Student: A phenylalanine flanked by two glutamates marks one end of this site, on an Imm8 family immunity protein from Hyphomicrobiales.

The target sequence is: MIAEVKSIDLIDHENWAYWPDDVEDFCVAAEAMIGPLGEDGAEIFSFEVCTPKWFSKNRLGLAAFARNIVFVSEYDEQAVKNLVYEIARKADGNSWNEVANKLSRYLRWEFEDYQAPDPSSV

The 94-residue minibinder starts as: GKEELRKKLEKYLPDEKKLENLLDFIDKYKEENGVTEETLFKEPEFYFKKVKAAVFKYASEKGDLSKENARKILRVLLEAALANRHELREKYEQ

How do they meet?

Tutor: All structures and outcomes here come from computer prediction, and none is confirmed by experiment. The binder's helix 4 lies against the target's Met33, Ile44 and the loop around His13. Helix 5 runs from that loop to the target's Glu110, Phe111 and Tyr114. Each candidate is compared with the parent sequence, meaning the best design so far.

Student: What does the swap R71E do in helix 5?

Tutor: It ranks about level, so the parent sequence stays. Like the arginine, the glutamate rests against the target's Asp12 and His13, and it adds a hydrogen bond to His13. Positive charge seems dispensable here.

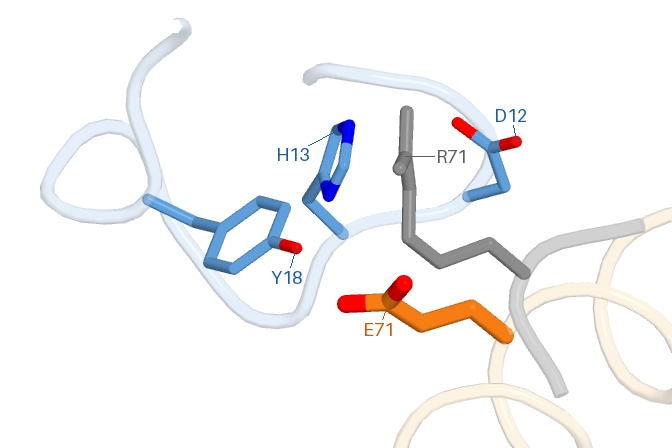
R71E beside target Asp12, His13 and Tyr18, with the old side chain gray, the new one orange and target residues blue. The close-ups each come from a single predicted structure, whose polar contacts are dashed; a bond that most other predictions lack is treated as absent in the text.

Student: And R75K/R85M, in the same helix?

Tutor: That ranks far worse. In the parent sequence, Arg75 forms a salt bridge with target Asp12, while Arg85 pairs with target Glu110 and bonds to the backbone of Ala42. The candidate has no reliable predicted placement, so its contacts are unknown. Methionine cannot form a salt bridge, but either swap could be responsible.

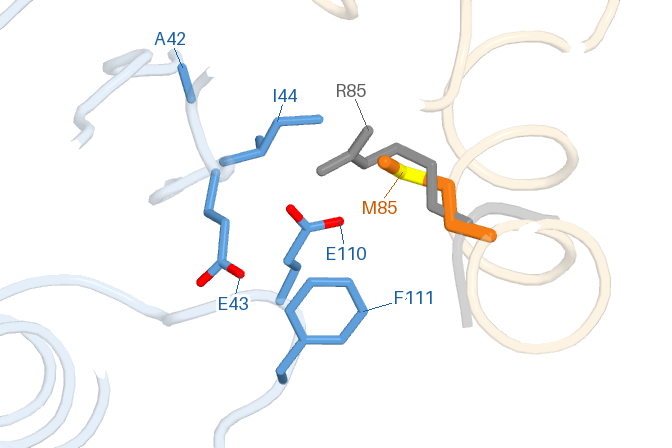
R85M overlaid on the parent's pose, near target Ala42, Ile44 and Glu110.

Student: How about L74K/R85N?

Tutor: It is far inferior by the score, again with an uncertain placement. Lysine puts a charge where Leu74 only grazes the target's Ile11 and Asp12, and the short, neutral asparagine cannot reproduce the salt bridge to target Glu110. Both of these double swaps remove Arg85, which suggests that it matters, though neither isolates it.

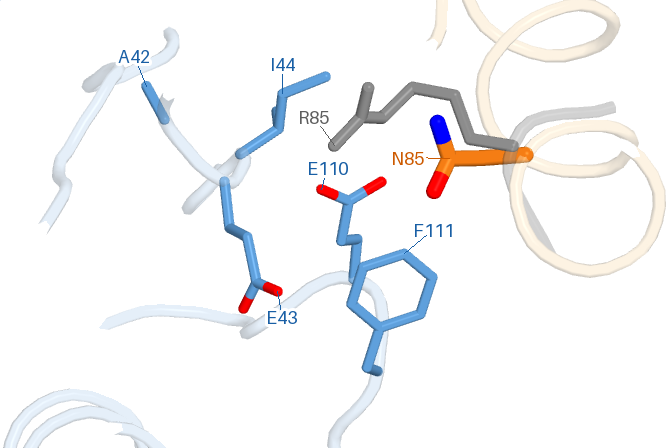
R85N overlaid on the parent's pose, near target Ala42, Ile44 and Glu110.

Student: What happens with F48R in helix 4?

Tutor: It ranks better and becomes the parent sequence. The phenylalanine lies against the target's Glu31, Met33 and Ile44. Arginine gives up Met33, still touches the other two, and forms a salt bridge with Glu31. Its long stem and charged tip probably suit a spot where an acid borders a hydrophobic patch. The gain comes despite binder Arg85 losing contact with target Ala42 and Ile44.

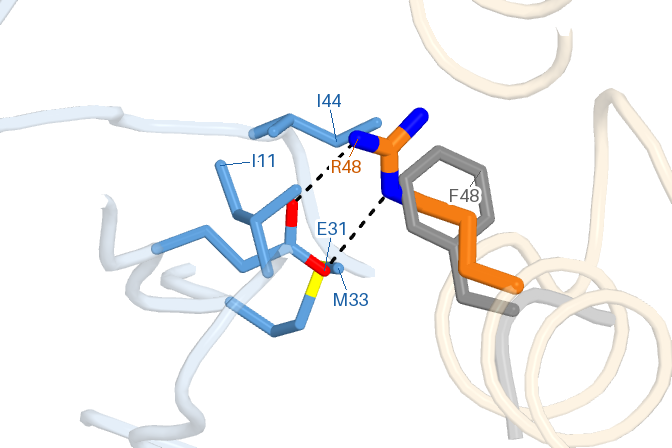
F48R with target Ile11, Glu31, Met33 and Ile44.

Student: What about K50L/H86Y, one in each helix?

Tutor: This candidate is superior by the score, and both swaps carry forward. His86 touches target Phe111 and bonds to the backbone of Glu110. The larger tyrosine spreads over the target's Phe111, Asp113 and Tyr114, bonding to the backbone of Asp113 and Gln115. That broader fit may help, though position 50, with no lasting target contact before or after, could contribute indirectly.

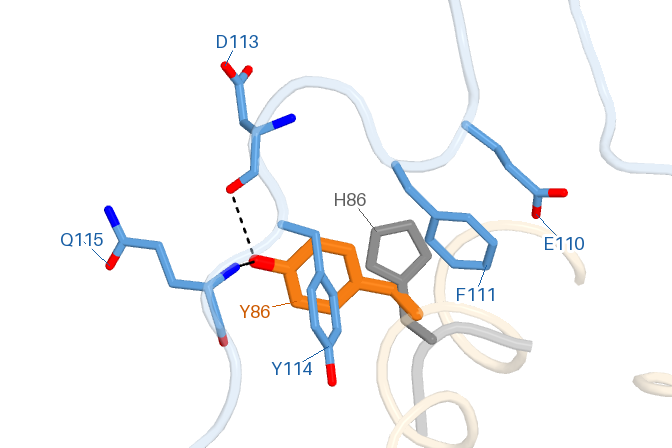
H86Y with target Glu110, Phe111, Asp113, Tyr114 and Gln115.

Student: How does E45M/R89Y fare?

Tutor: It ranks worse. In helix 4, methionine stays against target Met33 but loses the glutamate's hydrogen bond to target Ser7. In helix 5, tyrosine still meets the target's Phe111 and Tyr114 but lacks the arginine's salt bridge to Glu43 and hydrogen bond to Asn97. Those polar losses may explain the drop.

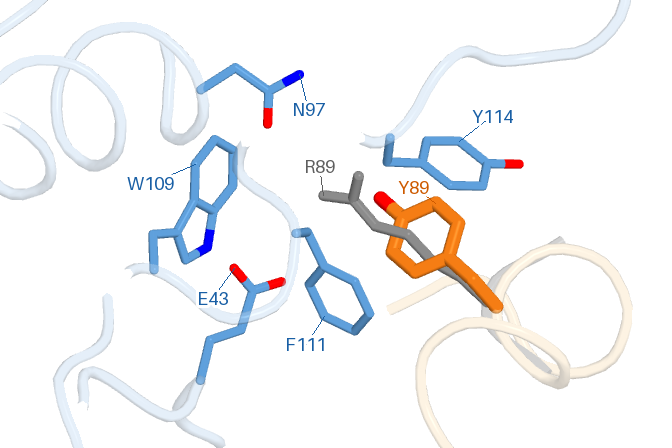
R89Y with target Glu43, Asn97, Phe111 and Tyr114.

Student: And S60R/R71G?

Tutor: The pair ranks better and joins the parent sequence. Ser60 in helix 4 has no stable partner on the target, whereas arginine reaches its Glu14 in a salt bridge. Glycine gives up Arg71's bonds to target Asp12 and His13, while binder Leu74 and Arg75 gain contacts with target Ile11. The new charge pair, a closer fit of helix 5, or both could account for the gain.

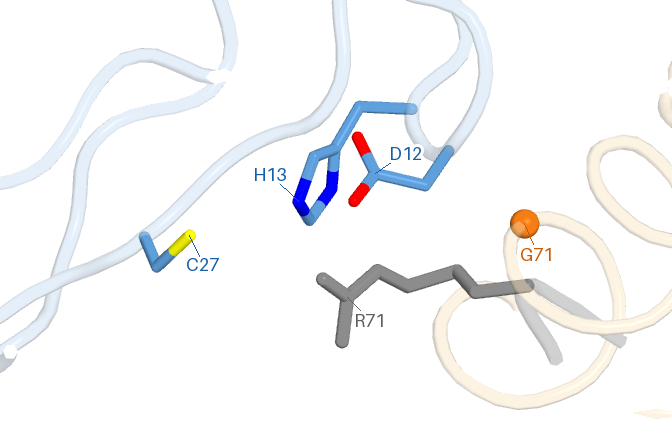
R71G with target Asp12, His13 and Cys27.

Student: What does K52V do in helix 4?

Tutor: By the score, it is inferior. Lys52 donates hydrogen bonds to the target backbone at Leu10 and Glu14. Valine still touches Glu14, but its short hydrocarbon side chain can make neither bond, which is the likely cost.

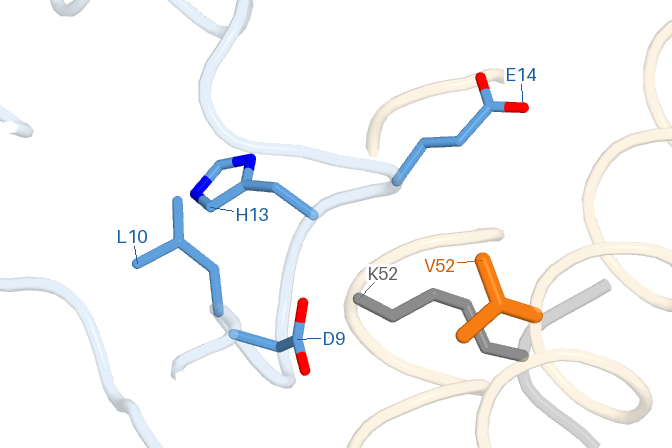
K52V with target Asp9, Leu10, His13 and Glu14.

Student: And K52G/L78W?

Tutor: That candidate ranks far worse. Glycine loses the same bonds and keeps no consistent target contact. In helix 5, Leu78 rests on target Ile11, whereas tryptophan reaches the target's Glu31, Met33 and Ile44, and binder Arg48 loses its contact with Ile44. Crowding by the large ring may compound the loss of the lysine.

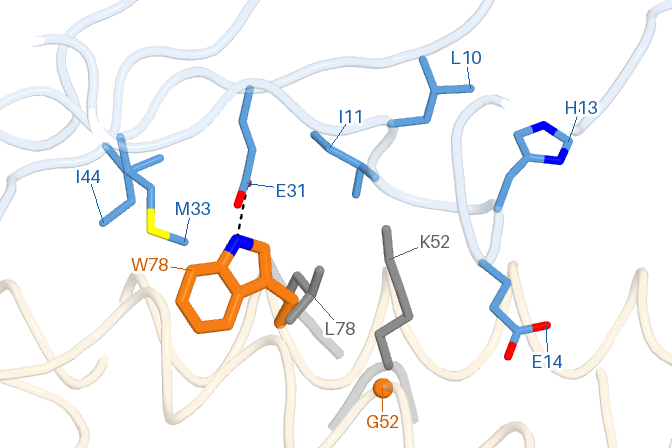
K52G/L78W with target Leu10, Ile11, Glu14, Glu31, Met33 and Ile44.

Student: What of E90N, toward the end of helix 5?

Tutor: The ranking hardly moves, and Glu90 stays. The glutamate touches and hydrogen-bonds to target Tyr114. Asparagine makes a backbone hydrogen bond with that residue and touches target Pro117, apparently an even trade.

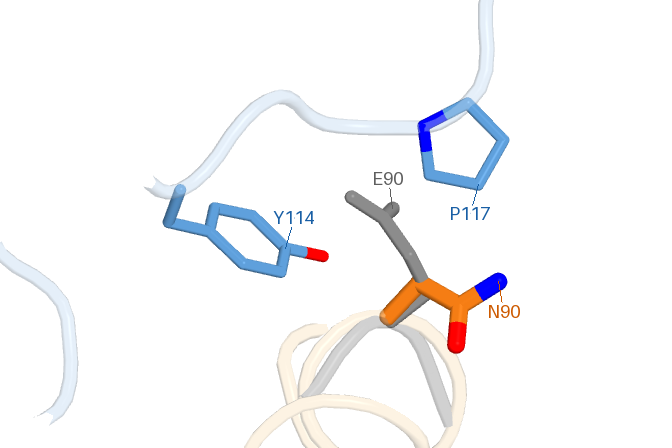
E90N with target Tyr114 and Pro117.

Student: Where does E45M/Y86N land?

Tutor: Roughly even with the parent sequence, which is kept. Met45 loses the bond to target Ser7 but lies against the target's Lys6 and Met33. Asn86 contacts target Phe111 and the Glu110 backbone, much as histidine does. The contacts don't explain why the smaller footprint is tolerated, but the result cautions against crediting tyrosine alone for the earlier gain.

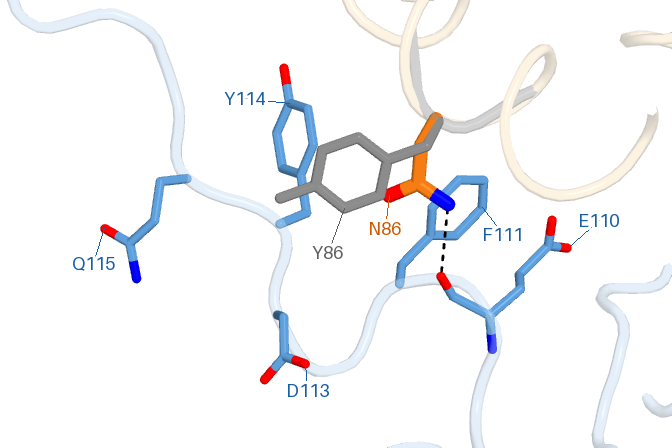
Y86N with target Glu110, Phe111, Asp113 and Tyr114.

Student: How about E45A/E79K?

Tutor: It ranks worse. Alanine keeps contact with target Met33 but loses the Ser7 bond. Glu79 in helix 5 forms a salt bridge with target Arg108, while lysine finds no steady partner. Putting a positive charge near that arginine is a plausible cause, although the alanine may share the blame.

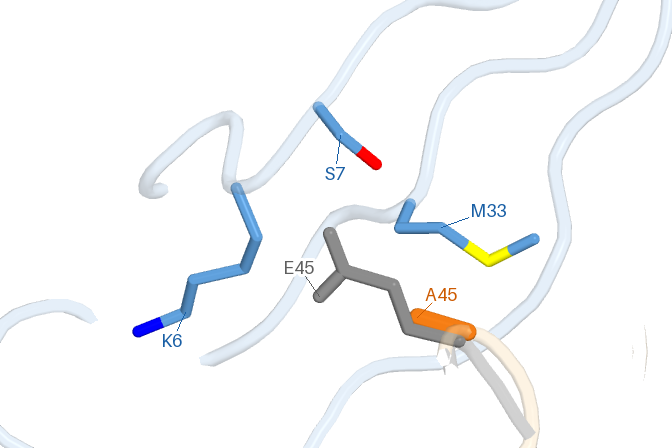
E45A with target Lys6, Ser7 and Met33.

Student: What does R75Y do on its own?

Tutor: It is essentially a tie, so Arg75 remains. Tyrosine keeps the backbone-to-backbone hydrogen bond with target Ile11 and still covers the target's Ile11, Asp12 and Ala29, while the salt bridge to target Glu48 disappears. In this parent sequence, fit seems to count for more than charge here.

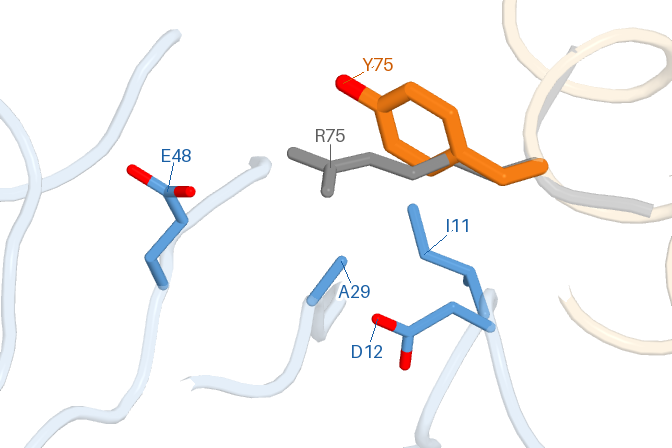
R75Y with target Ile11, Asp12, Ala29 and Glu48.

Student: And R60Y?

Tutor: It also ranks about the same and is not carried forward. Tyrosine replaces the salt bridge to target Glu14 with a hydrogen bond and close packing. Either long side chain appears able to engage that acid.

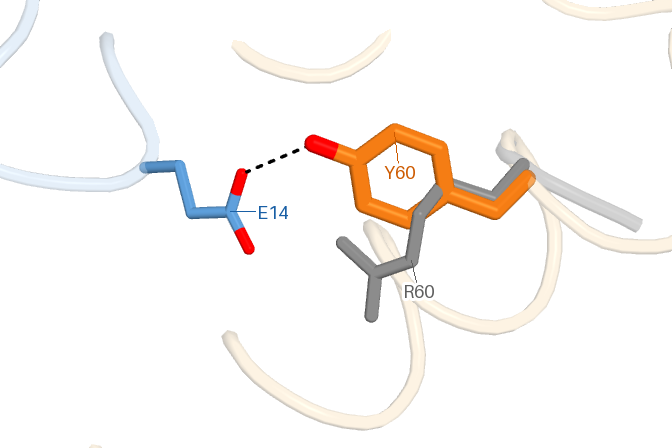
R60Y with target Glu14.

Student: What follows from G71K/R89I?

Tutor: A far inferior candidate by the score. Where glycine only brushes the loop, lysine presses on target Asp12 and His13 and bonds to the latter. Binder Leu74 loses its contact with target Ile11, and Arg75 its backbone bond there, so the added bulk may hold helix 5 away. Isoleucine still touches target Phe111 and Tyr114, but lacks arginine's positive charge, which often suits aromatic rings. The two effects cannot be separated.

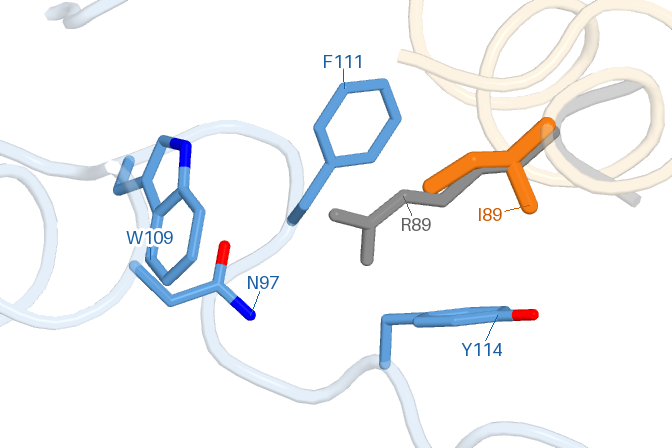
R89I with target Asn97, Trp109, Phe111 and Tyr114.

Student: How does F56R/R60Y compare, in helix 4?

Tutor: It ranks far worse. Phe56 lies across the target's His13 and Glu14, whereas arginine leaves His13 and bonds to the backbone of Ile11. Tyr60 now has no stable target contact, and binder Lys52 loses its bonds to the target backbone. Since R60Y alone is tolerated, F56R or the combination probably disrupts the hold on this loop.

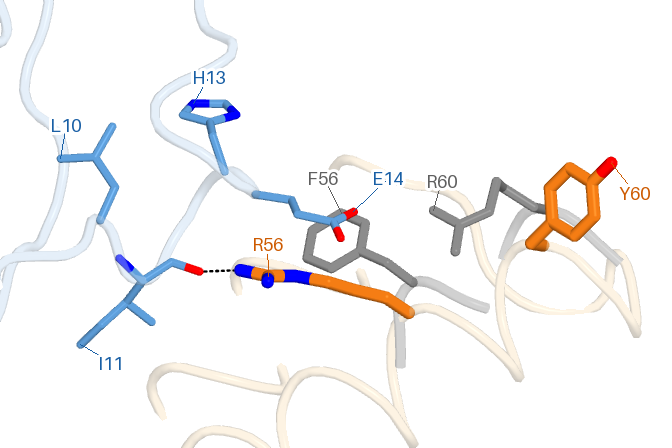
F56R/R60Y with target Leu10, Ile11, His13 and Glu14.

Student: Which design comes out on top?

Tutor: The one carrying F48R/K50L/S60R/R71G/H86Y, which ranks far better than the start and has a confidently predicted interface.

Its sequence is: GKEELRKKLEKYLPDEKKLENLLDFIDKYKEENGVTEETLFKEPEFYRKLVKAAVFKYAREKGDLSKENAGKILRVLLEAALANRYELREKYEQ

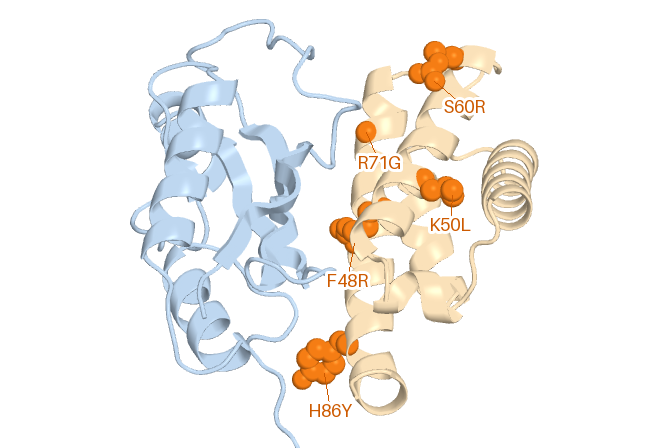
The final complex, with the target pale blue, the binder pale orange and side chains that differ from the start as orange spheres.

Student: So what does this target want from a binder?

Tutor: The predictions favor long side chains that reach its acids and backbone, supported by hydrophobic packing. On helix 4, that means Arg48 for target Glu31, Lys52 for the target backbone at Leu10 and Glu14, and Phe56 against target His13. Position 60 accepts arginine or tyrosine.

On helix 5, they favor keeping Arg85 opposite target Glu110, Glu79 opposite target Arg108, and Arg89 against target Phe111 and Tyr114, with a small residue at 71 and leucines at 74 and 78 against target Ile11. That evidence all comes from paired swaps, so it is less certain. Binder positions 75, 86 and 90 appear more tolerant.

They disfavor removing the hydrogen-bond donor at 52, and they argue against combinations that strip the charge from 85 or 89, reverse it at 79, put a bulky ring at 78 or replace the ring at 56 with arginine.